The target is a flavin reductase like domain-containing protein from Bacilli.

Target sequence: MISLDPTTMGERENYKFLTGTIVPRPIAIVSSISNEGVVNIAPFSYFTIVSANPPMIAVSVQRRDGHKKDTSQNILDSREFVVHITDELNAVDANQTAAELPSNVSELEVSDFKLTESETVRVPGITNAKVRMECTLSKAIPLGGQVADDASCDLIIGNITRYHIDESIYENGRINIDELRPVSRLAGNQYMKLGEKFILERPK

Starting nanobody, numbered sequentially along the chain: EVQLVESGGGLVQAGGSLRLSCAASGSTSDMLMTGWYRQAPGKQRVVVASIWSSGRTLYSNSVKGRFTISRDNAKNTVYLQMNSLKPEDTAVYYCWLLGYTITYYWGQGTQVTVSS

Folding the sequences together gives this model.
Amino acid sequence: MISLDPTTMGERENYKFLTGTIVPRPIAIVSSISNEGVVNIAPFSYFTIVSANPPMIAVSVQRRDGHKKDTSQNILDSREFVVHITDELNAVDANQTAAELPSNVSELEVSDFKLTESETVRVPGITNAKVRMECTLSKAIPLGGQVADDASCDLIIGNITRYHIDESIYENGRINIDELRPVSRLAGNQYMKLGEKFILERPK
Amino acid sequence: EVQLVESGGGLVQAGGSLRLSCAASGSTSDMLMTGWYRQAPGKQRVVVASIWSSGRTLYSNSVKGRFTISRDNAKNTVYLQMNSLKPEDTAVYYCWLLGYTITYYWGQGTQVTVSS
Repeated sequence: MISLDPTTMGERENYKFLTGTIVPRPIAIVSSISNEGVVNIAPFSYFTIVSANPPMIAVSVQRRDGHKKDTSQNILDSREFVVHITDELNAVDANQTAAELPSNVSELEVSDFKLTESETVRVPGITNAKVRMECTLSKAIPLGGQVADDASCDLIIGNITRYHIDESIYENGRINIDELRPVSRLAGNQYMKLGEKFILERPK
Repeated sequence: EVQLVESGGGLVQAGGSLRLSCAASGSTSDMLMTGWYRQAPGKQRVVVASIWSSGRTLYSNSVKGRFTISRDNAKNTVYLQMNSLKPEDTAVYYCWLLGYTITYYWGQGTQVTVSS
């Protein structure tokens, strides 16, 4: 066993350890809209379920040089967003939305995504996802700083107001995971498809 | 390319009504959502009302029950009927359109002034 003190490691070294050991990570493709009506779409792998009752998810959005990403700012302003599950069919286009662009330029100008109507929020979804979740903002928590302006991330917690799922993968409340074909993030630029499954019975 | 032309703004007494129109020209078959934003002096631009391609409408809380958005697809025109106007409705009103292929357009804006 090697023991490492994170306080002696730089940000890059801590990042490599975290993203190399907390794997495989599900990837949320998040759409949001600015006050100027500009749709933003970006992938995030710091993504998890928060609660089933009420249904809630969380996405941690890292800041760049102390500044909120457009995703965080749009969600704070509109209090709405849409989360999509990354799969084998949309992963390449999702990766293209990670390009650094001016805030008045939509990431979809560099990808093949098309928008689709939402039912409960003003934020459109994307058509290239088998699963999407319309969300309203529950909380946005700046973390990782000594004062408000030096936070390193924004933890976005959403209330899910509507599920959308492709009917070909959904039957009687069950998800056909082999047809969902989810893609997960590993360290660096590596990704992983769904691997071999096995069953563990819960102990009595 | 799409161009948006607003009309119908002007000066009106509190309690009065105005109807804004936004005519879209060009290739409009790619229209996912259209609507109205407004910008009061010294304030940020905010959404007022939106209408999806399906016809479903959304309103900000400050205008629910007073404003109605509608669309005439044959004329490629969206309307904002503004009733029971208040001085706080004074703003430049902008028409906005979002396409399925992530194209978005703004009109030049039309001034609405509500006197007390």

All structures and effects on binding described here are computed predictions, not measurements.

## Round 1: Position 100

In the binder's CDR3, Y100 shares a backbone-to-backbone hydrogen bond with target L115. What does substituting Y to R at position 100 do?

Result: The substitution is predicted to be beneficial, and this design becomes the parent, the best so far and the base for further changes. R100 keeps the same bond, so the contacts leave the gain unexplained.

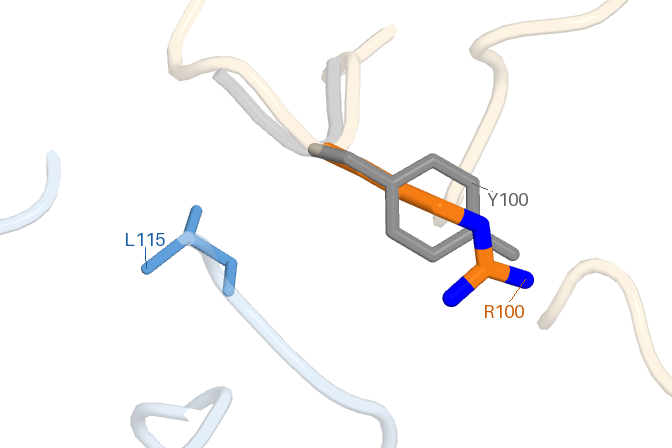
Y to R at position 100 beside target L115, with the old side chain gray, the new one orange and the target blue. Only one of the repeated predictions is pictured each time, with dashes for its possible hydrogen bonds; the discussion ignores those that don't recur across predictions.

## Round 2: Position 54

S54 in CDR2 hydrogen-bonds to target E117. How does S to M at position 54 fare?

Result: It is predicted to be neutral, and the parent stays. M54 rests against E117 and bonds to it through the binder's backbone, perhaps compensating for the missing hydroxyl.

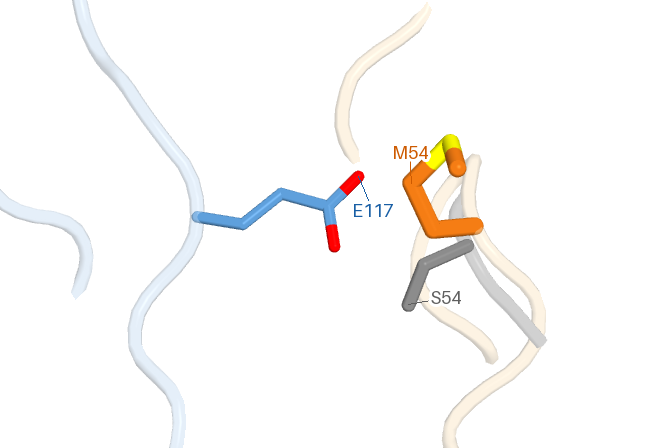
S to M at position 54, with target E117.

## Round 3: Positions 33, 59 and 99

Binder M33 lies against target R122, while binder Y59 and G99 only graze target R122 and L115, respectively. What follows from M to Y at position 33, Y to W at position 59 and G to E at position 99?

Result: The calculation disfavors the combination, which is dropped. All three new residues make only marginal contact, and binder V47 also loses R122. Looser packing there may contribute, but no substitution is isolated.

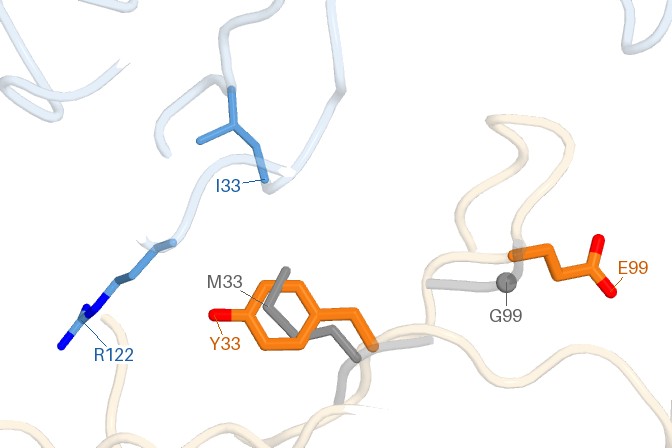
M to Y at position 33 and G to E at position 99, with target I33 and R122.

## Round 4: Position 100

Binder R100 pairs its backbone with that of target L115. What happens with R to L at position 100?

Result: By the model, this variant is far less likely to bind, so R100 stays. The backbone bond survives, and only a contact between binder Y37 and target N35 disappears. The side chain apparently matters in a way the contacts do not reveal.

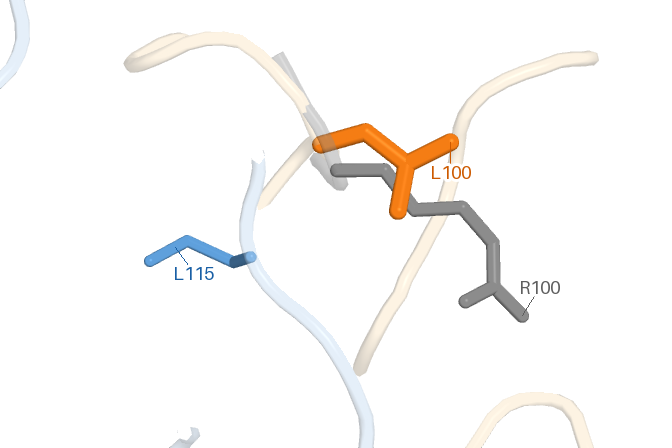
R to L at position 100, with target L115.

## Round 5: Position 102

I102 in CDR3 sits against target L108 and L115. Does an aromatic ring, I to F at position 102, make a difference?

Result: The prediction is neutral, leaving the parent in place. F102 touches target I41, F113 and L115, seemingly trading one set of hydrophobic contacts for a comparable one.

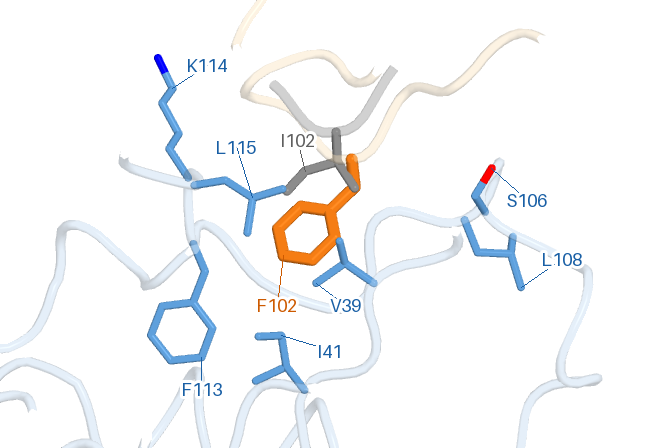
I to F at position 102, with target I41, L108, F113 and L115.

## Round 6: Position 102

What about shortening the same binder side chain beside target L108 and L115, with I to A at position 102?

Result: This too is predicted to be neutral and is not kept. A102 retains L108 but gives up L115, suggesting that hydrophobic bulk adds little here.

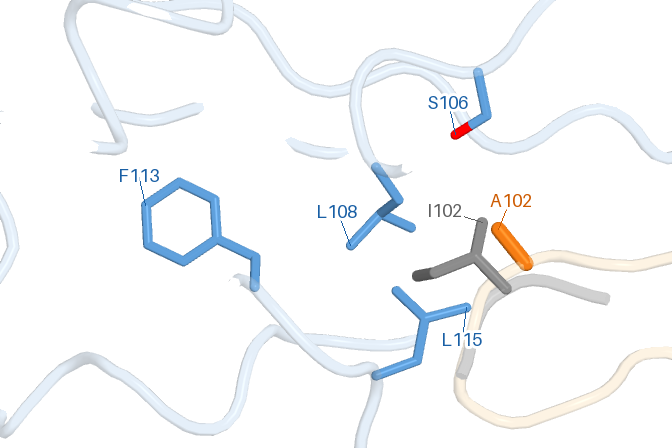
I to A at position 102, with target S106, L108, F113 and L115.

## Round 7: Position 59

Y59 in CDR2 just brushes target R122. What comes of removing its hydroxyl, with Y to F at position 59?

Result: The model finds binding about equally likely, and the parent stands. F59 forms a backbone hydrogen bond to R122, while binder R56 loses some contact with target E117. The hydroxyl appears dispensable.

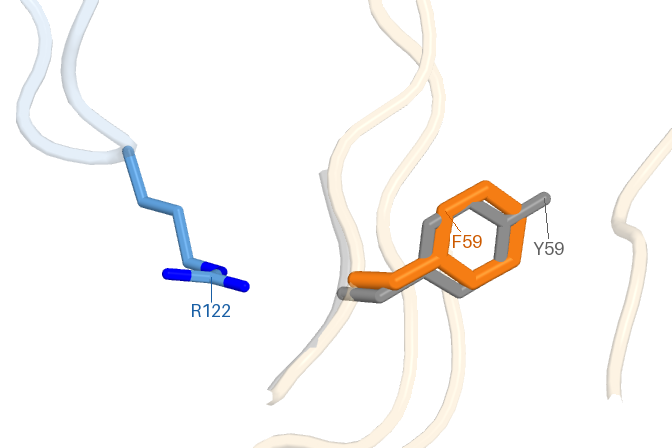
Y to F at position 59, with target R122.

## Round 8: Positions 54, 102 and 104

Binder S54 bonds to target E117, and binder I102 touches target L108 and L115. Binder Y104 covers target G37 and V38 and bonds to the V39 backbone. How do S to L at position 54, I to V at position 102 and Y to F at position 104 fare together?

Result: The set is strongly disfavored by the calculation and discarded. The binder cannot be placed reliably, so its contacts are unknown. Removing two hydroxyls may cost hydrogen bonds, though the effects cannot be separated.

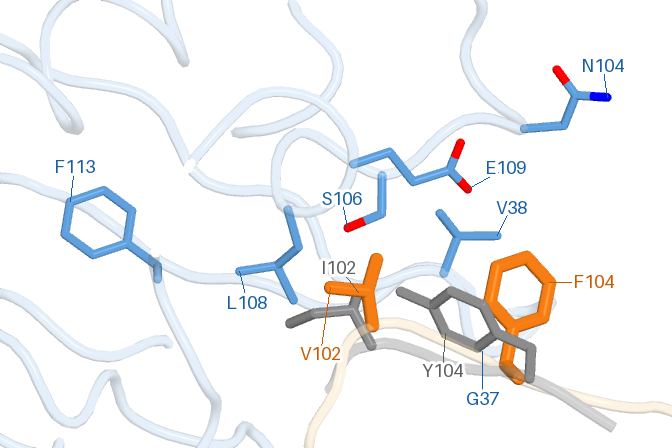
Y to F at position 104 and I to V at position 102, with target G37, V38, L108 and F113.

## Round 9: Position 99

G99 in CDR3 makes only glancing contact with target L115. What is the effect of G to P at position 99?

Result: It is predicted to be deleterious, so glycine remains. P99 likewise hardly meets L115, but binder I102 loses target L108 and L115. Proline's constrained backbone may reshape the loop.

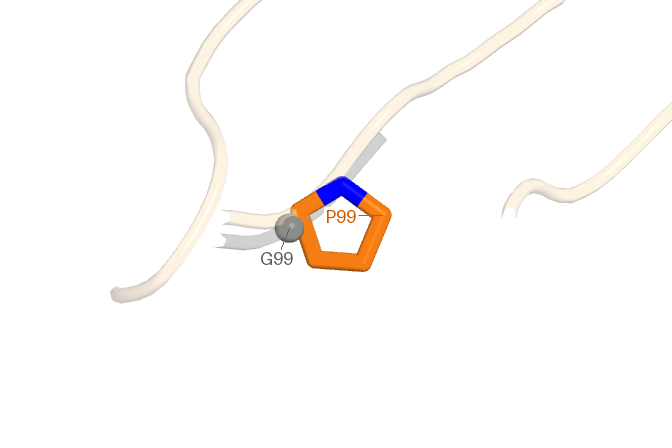
G to P at position 99, with no target residue near enough to draw.

## Round 10: Position 32

L32 in CDR1 lies along target L115, T116 and E117. How does L to V at position 32 compare?

Result: Binding becomes less likely, by the model, and the parent is retained. V32 keeps L115 and T116 but loses E117, probably because valine has a shorter reach.

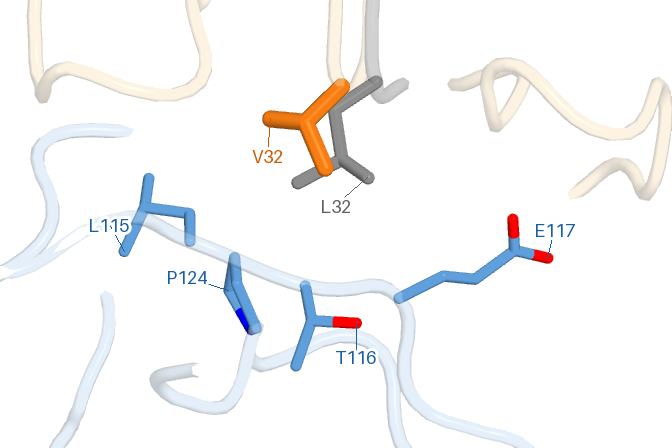
L to V at position 32, with target L115, T116, E117 and P124.

## Round 11: Position 102

Binder I102 offers a nonpolar surface to target L108 and L115. What does an amide do there, with I to Q at position 102?

Result: The calculation favors it, making this the new parent. Q102 still touches L115 and adds a hydrogen bond to the backbone of target F113. Satisfying that polar group, which the side chains of I, F and A cannot do, plausibly explains the gain.

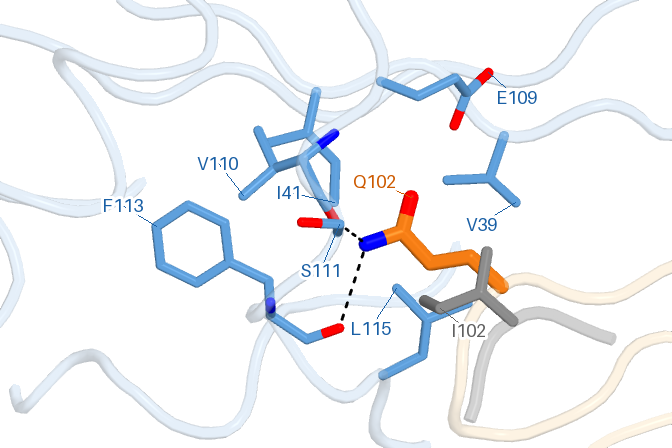
I to Q at position 102, with target S111, F113 and L115.

## Round 12: Positions 31, 32 and 58

Binder M31 has no consistent target contact, binder L32 meets target L115, T116 and E117, and binder L58 leans on target R122. What happens with M to L at position 31, L to V at position 32 and L to H at position 58?

Result: Together they are predicted to be beneficial, and all three enter the parent. L31 makes no lasting contact, V32 again loses E117, and H58 stays against R122. Elsewhere, binder M33, Y37 and R45 gain contacts with target P124, E36 and N35, respectively, while some others fade. V32 alone is disfavored in the earlier parent, so its companions or the new context may compensate.

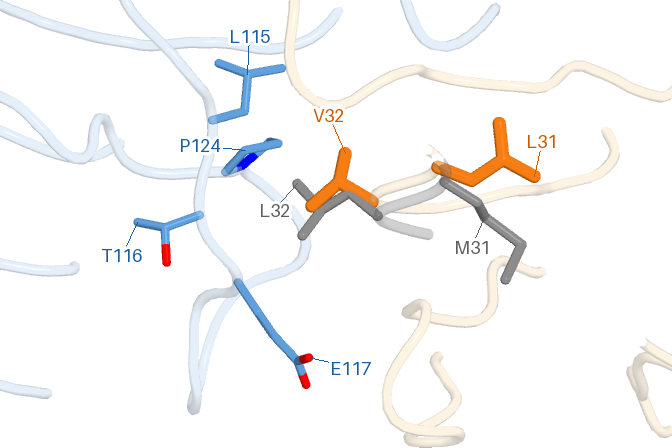
L to V at position 32 and M to L at position 31, with target L115, T116, E117 and P124.

## Round 13: Position 102

Binder Q102 now hydrogen-bonds to target S111 and the F113 backbone while touching L115. What follows from Q to G at position 102?

Result: The variant is much less likely to bind, by the model, and Q102 stays. G102 makes neither bond and only skims target L108 and L115. Lost bonds and a more flexible loop could both contribute.

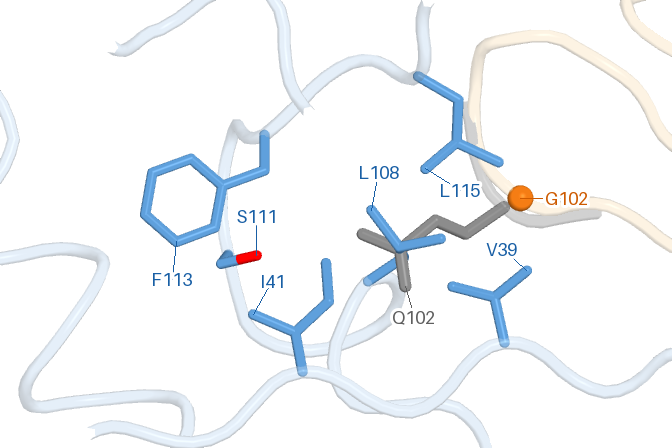
Q to G at position 102, with target L108, S111, F113 and L115.

## Round 14: Position 56

R56 in CDR2 lies against target E117 and E119, forms a salt bridge with E117, and bonds to the S118 and E119 backbone. How does R to N at position 56 fare?

Result: It is predicted to be strongly deleterious and is set aside. N56 holds no consistent contact with the target. Asparagine is probably too short for this acidic stretch, and it lacks the complementary charge.

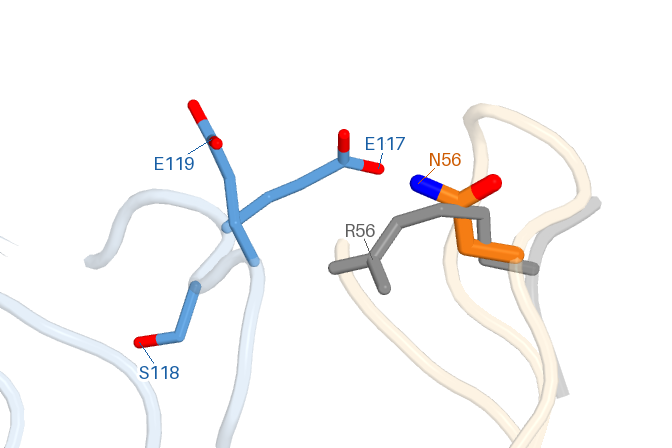
R to N at position 56, with target E117, S118 and E119.

## Round 15: Positions 32, 99 and 102

Binder V32 touches target L115 and T116, and binder G99 grazes L115. Binder Q102 meets L115 too, bonding to target S111 and F113. What about V to A at position 32, G to S at position 99 and Q to L at position 102?

Result: The calculation heavily disfavors the trio, so the parent holds. A32 and S99 scarcely reach L115, and L102 rests on target V39 and L115 without glutamine's hydrogen bonds. The losses at 32 and 102 are both plausible causes.

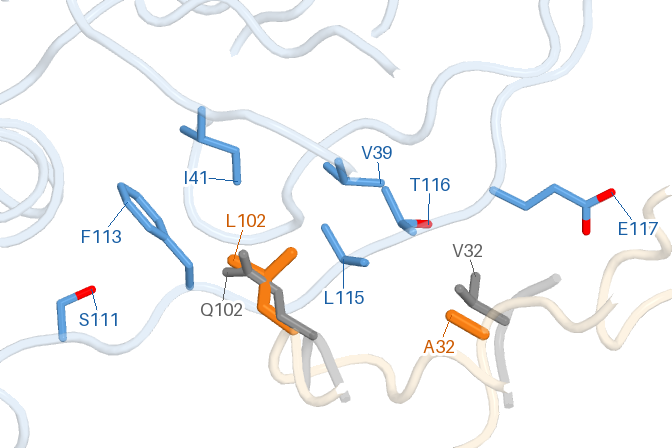
Q to L at position 102 and V to A at position 32, with target V39, S111, F113, L115 and T116.

## Round 16: Position 32

Binder V32 nestles against target L115 and T116. What does a polar residue of similar size do, with V to N at position 32?

Result: By the model, binding is far less likely, and V32 remains. No dependable complex emerges to show the contacts. An amide may be costly to bury beside L115 without a bonding partner.

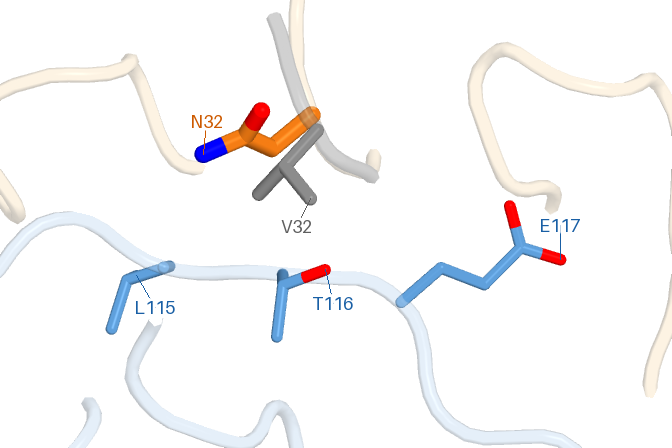
V to N at position 32, overlaid on the parent's pose, with target L115, T116 and E117.

## Round 17: Positions 54, 56 and 99

Binder S54 bonds to target E117, binder R56 engages target E117 through E119, and binder G99 brushes target L115. What comes of S to Y at position 54, R to Y at position 56 and G to R at position 99?

Result: The combination is predicted to be highly deleterious and is not adopted. The binder's placement is too uncertain to read contacts. Losing the R56 salt bridge would fit round 14, but the other substitutions may share responsibility.

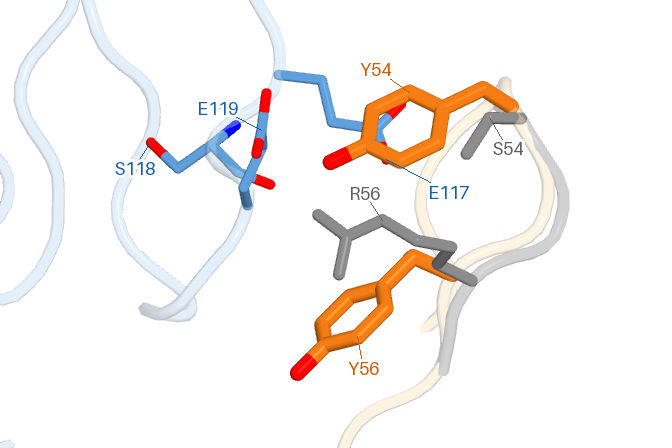
R to Y at position 56 and S to Y at position 54, overlaid on the parent's pose, with target E117, S118 and E119.

## What this target wants

The best design comes from round 12 and is, by the model, far more likely to bind than the start. It carries the new residues L31, V32, H58, R100 and Q102.

Final sequence: EVQLVESGGGLVQAGGSLRLSCAASGSTSDLVMTGWYRQAPGKQRVVVASIWSSGRTHYSNSVKGRFTISRDNAKNTVYLQMNSLKPEDTAVYYCWLLGRTQTYYWGQGTQVTVSS

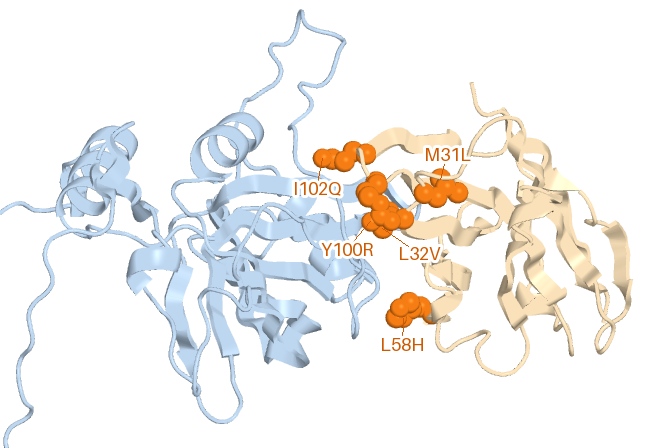
The final complex, with the target pale blue, the binder pale orange and side chains that differ from the start as orange spheres.

The predictions favor a binder that follows the target loop from S111 to P124 with well-placed polar groups. Arginine at binder position 56 complements target E117 and the neighboring backbone, while glutamine at 102 reaches target S111 and the F113 backbone. Arginine is also preferred at 100, for reasons the contacts leave open.

Binder position 32 appears to need a medium-sized hydrophobic residue against target L115, with valine favored only in combination with L31 and H58. In the modelled complex, binder W52 and H58 meet target R122, and binder R45, W96, L98, Y104 and W106 cover target N35 to V39, though none of these positions is tested alone.

The predictions argue against shortening binder R56, stripping the amide from Q102, or placing asparagine at 32, proline at 99 or leucine at 100. Extra hydrophobic bulk alone at 54 or 102 brings no predicted gain.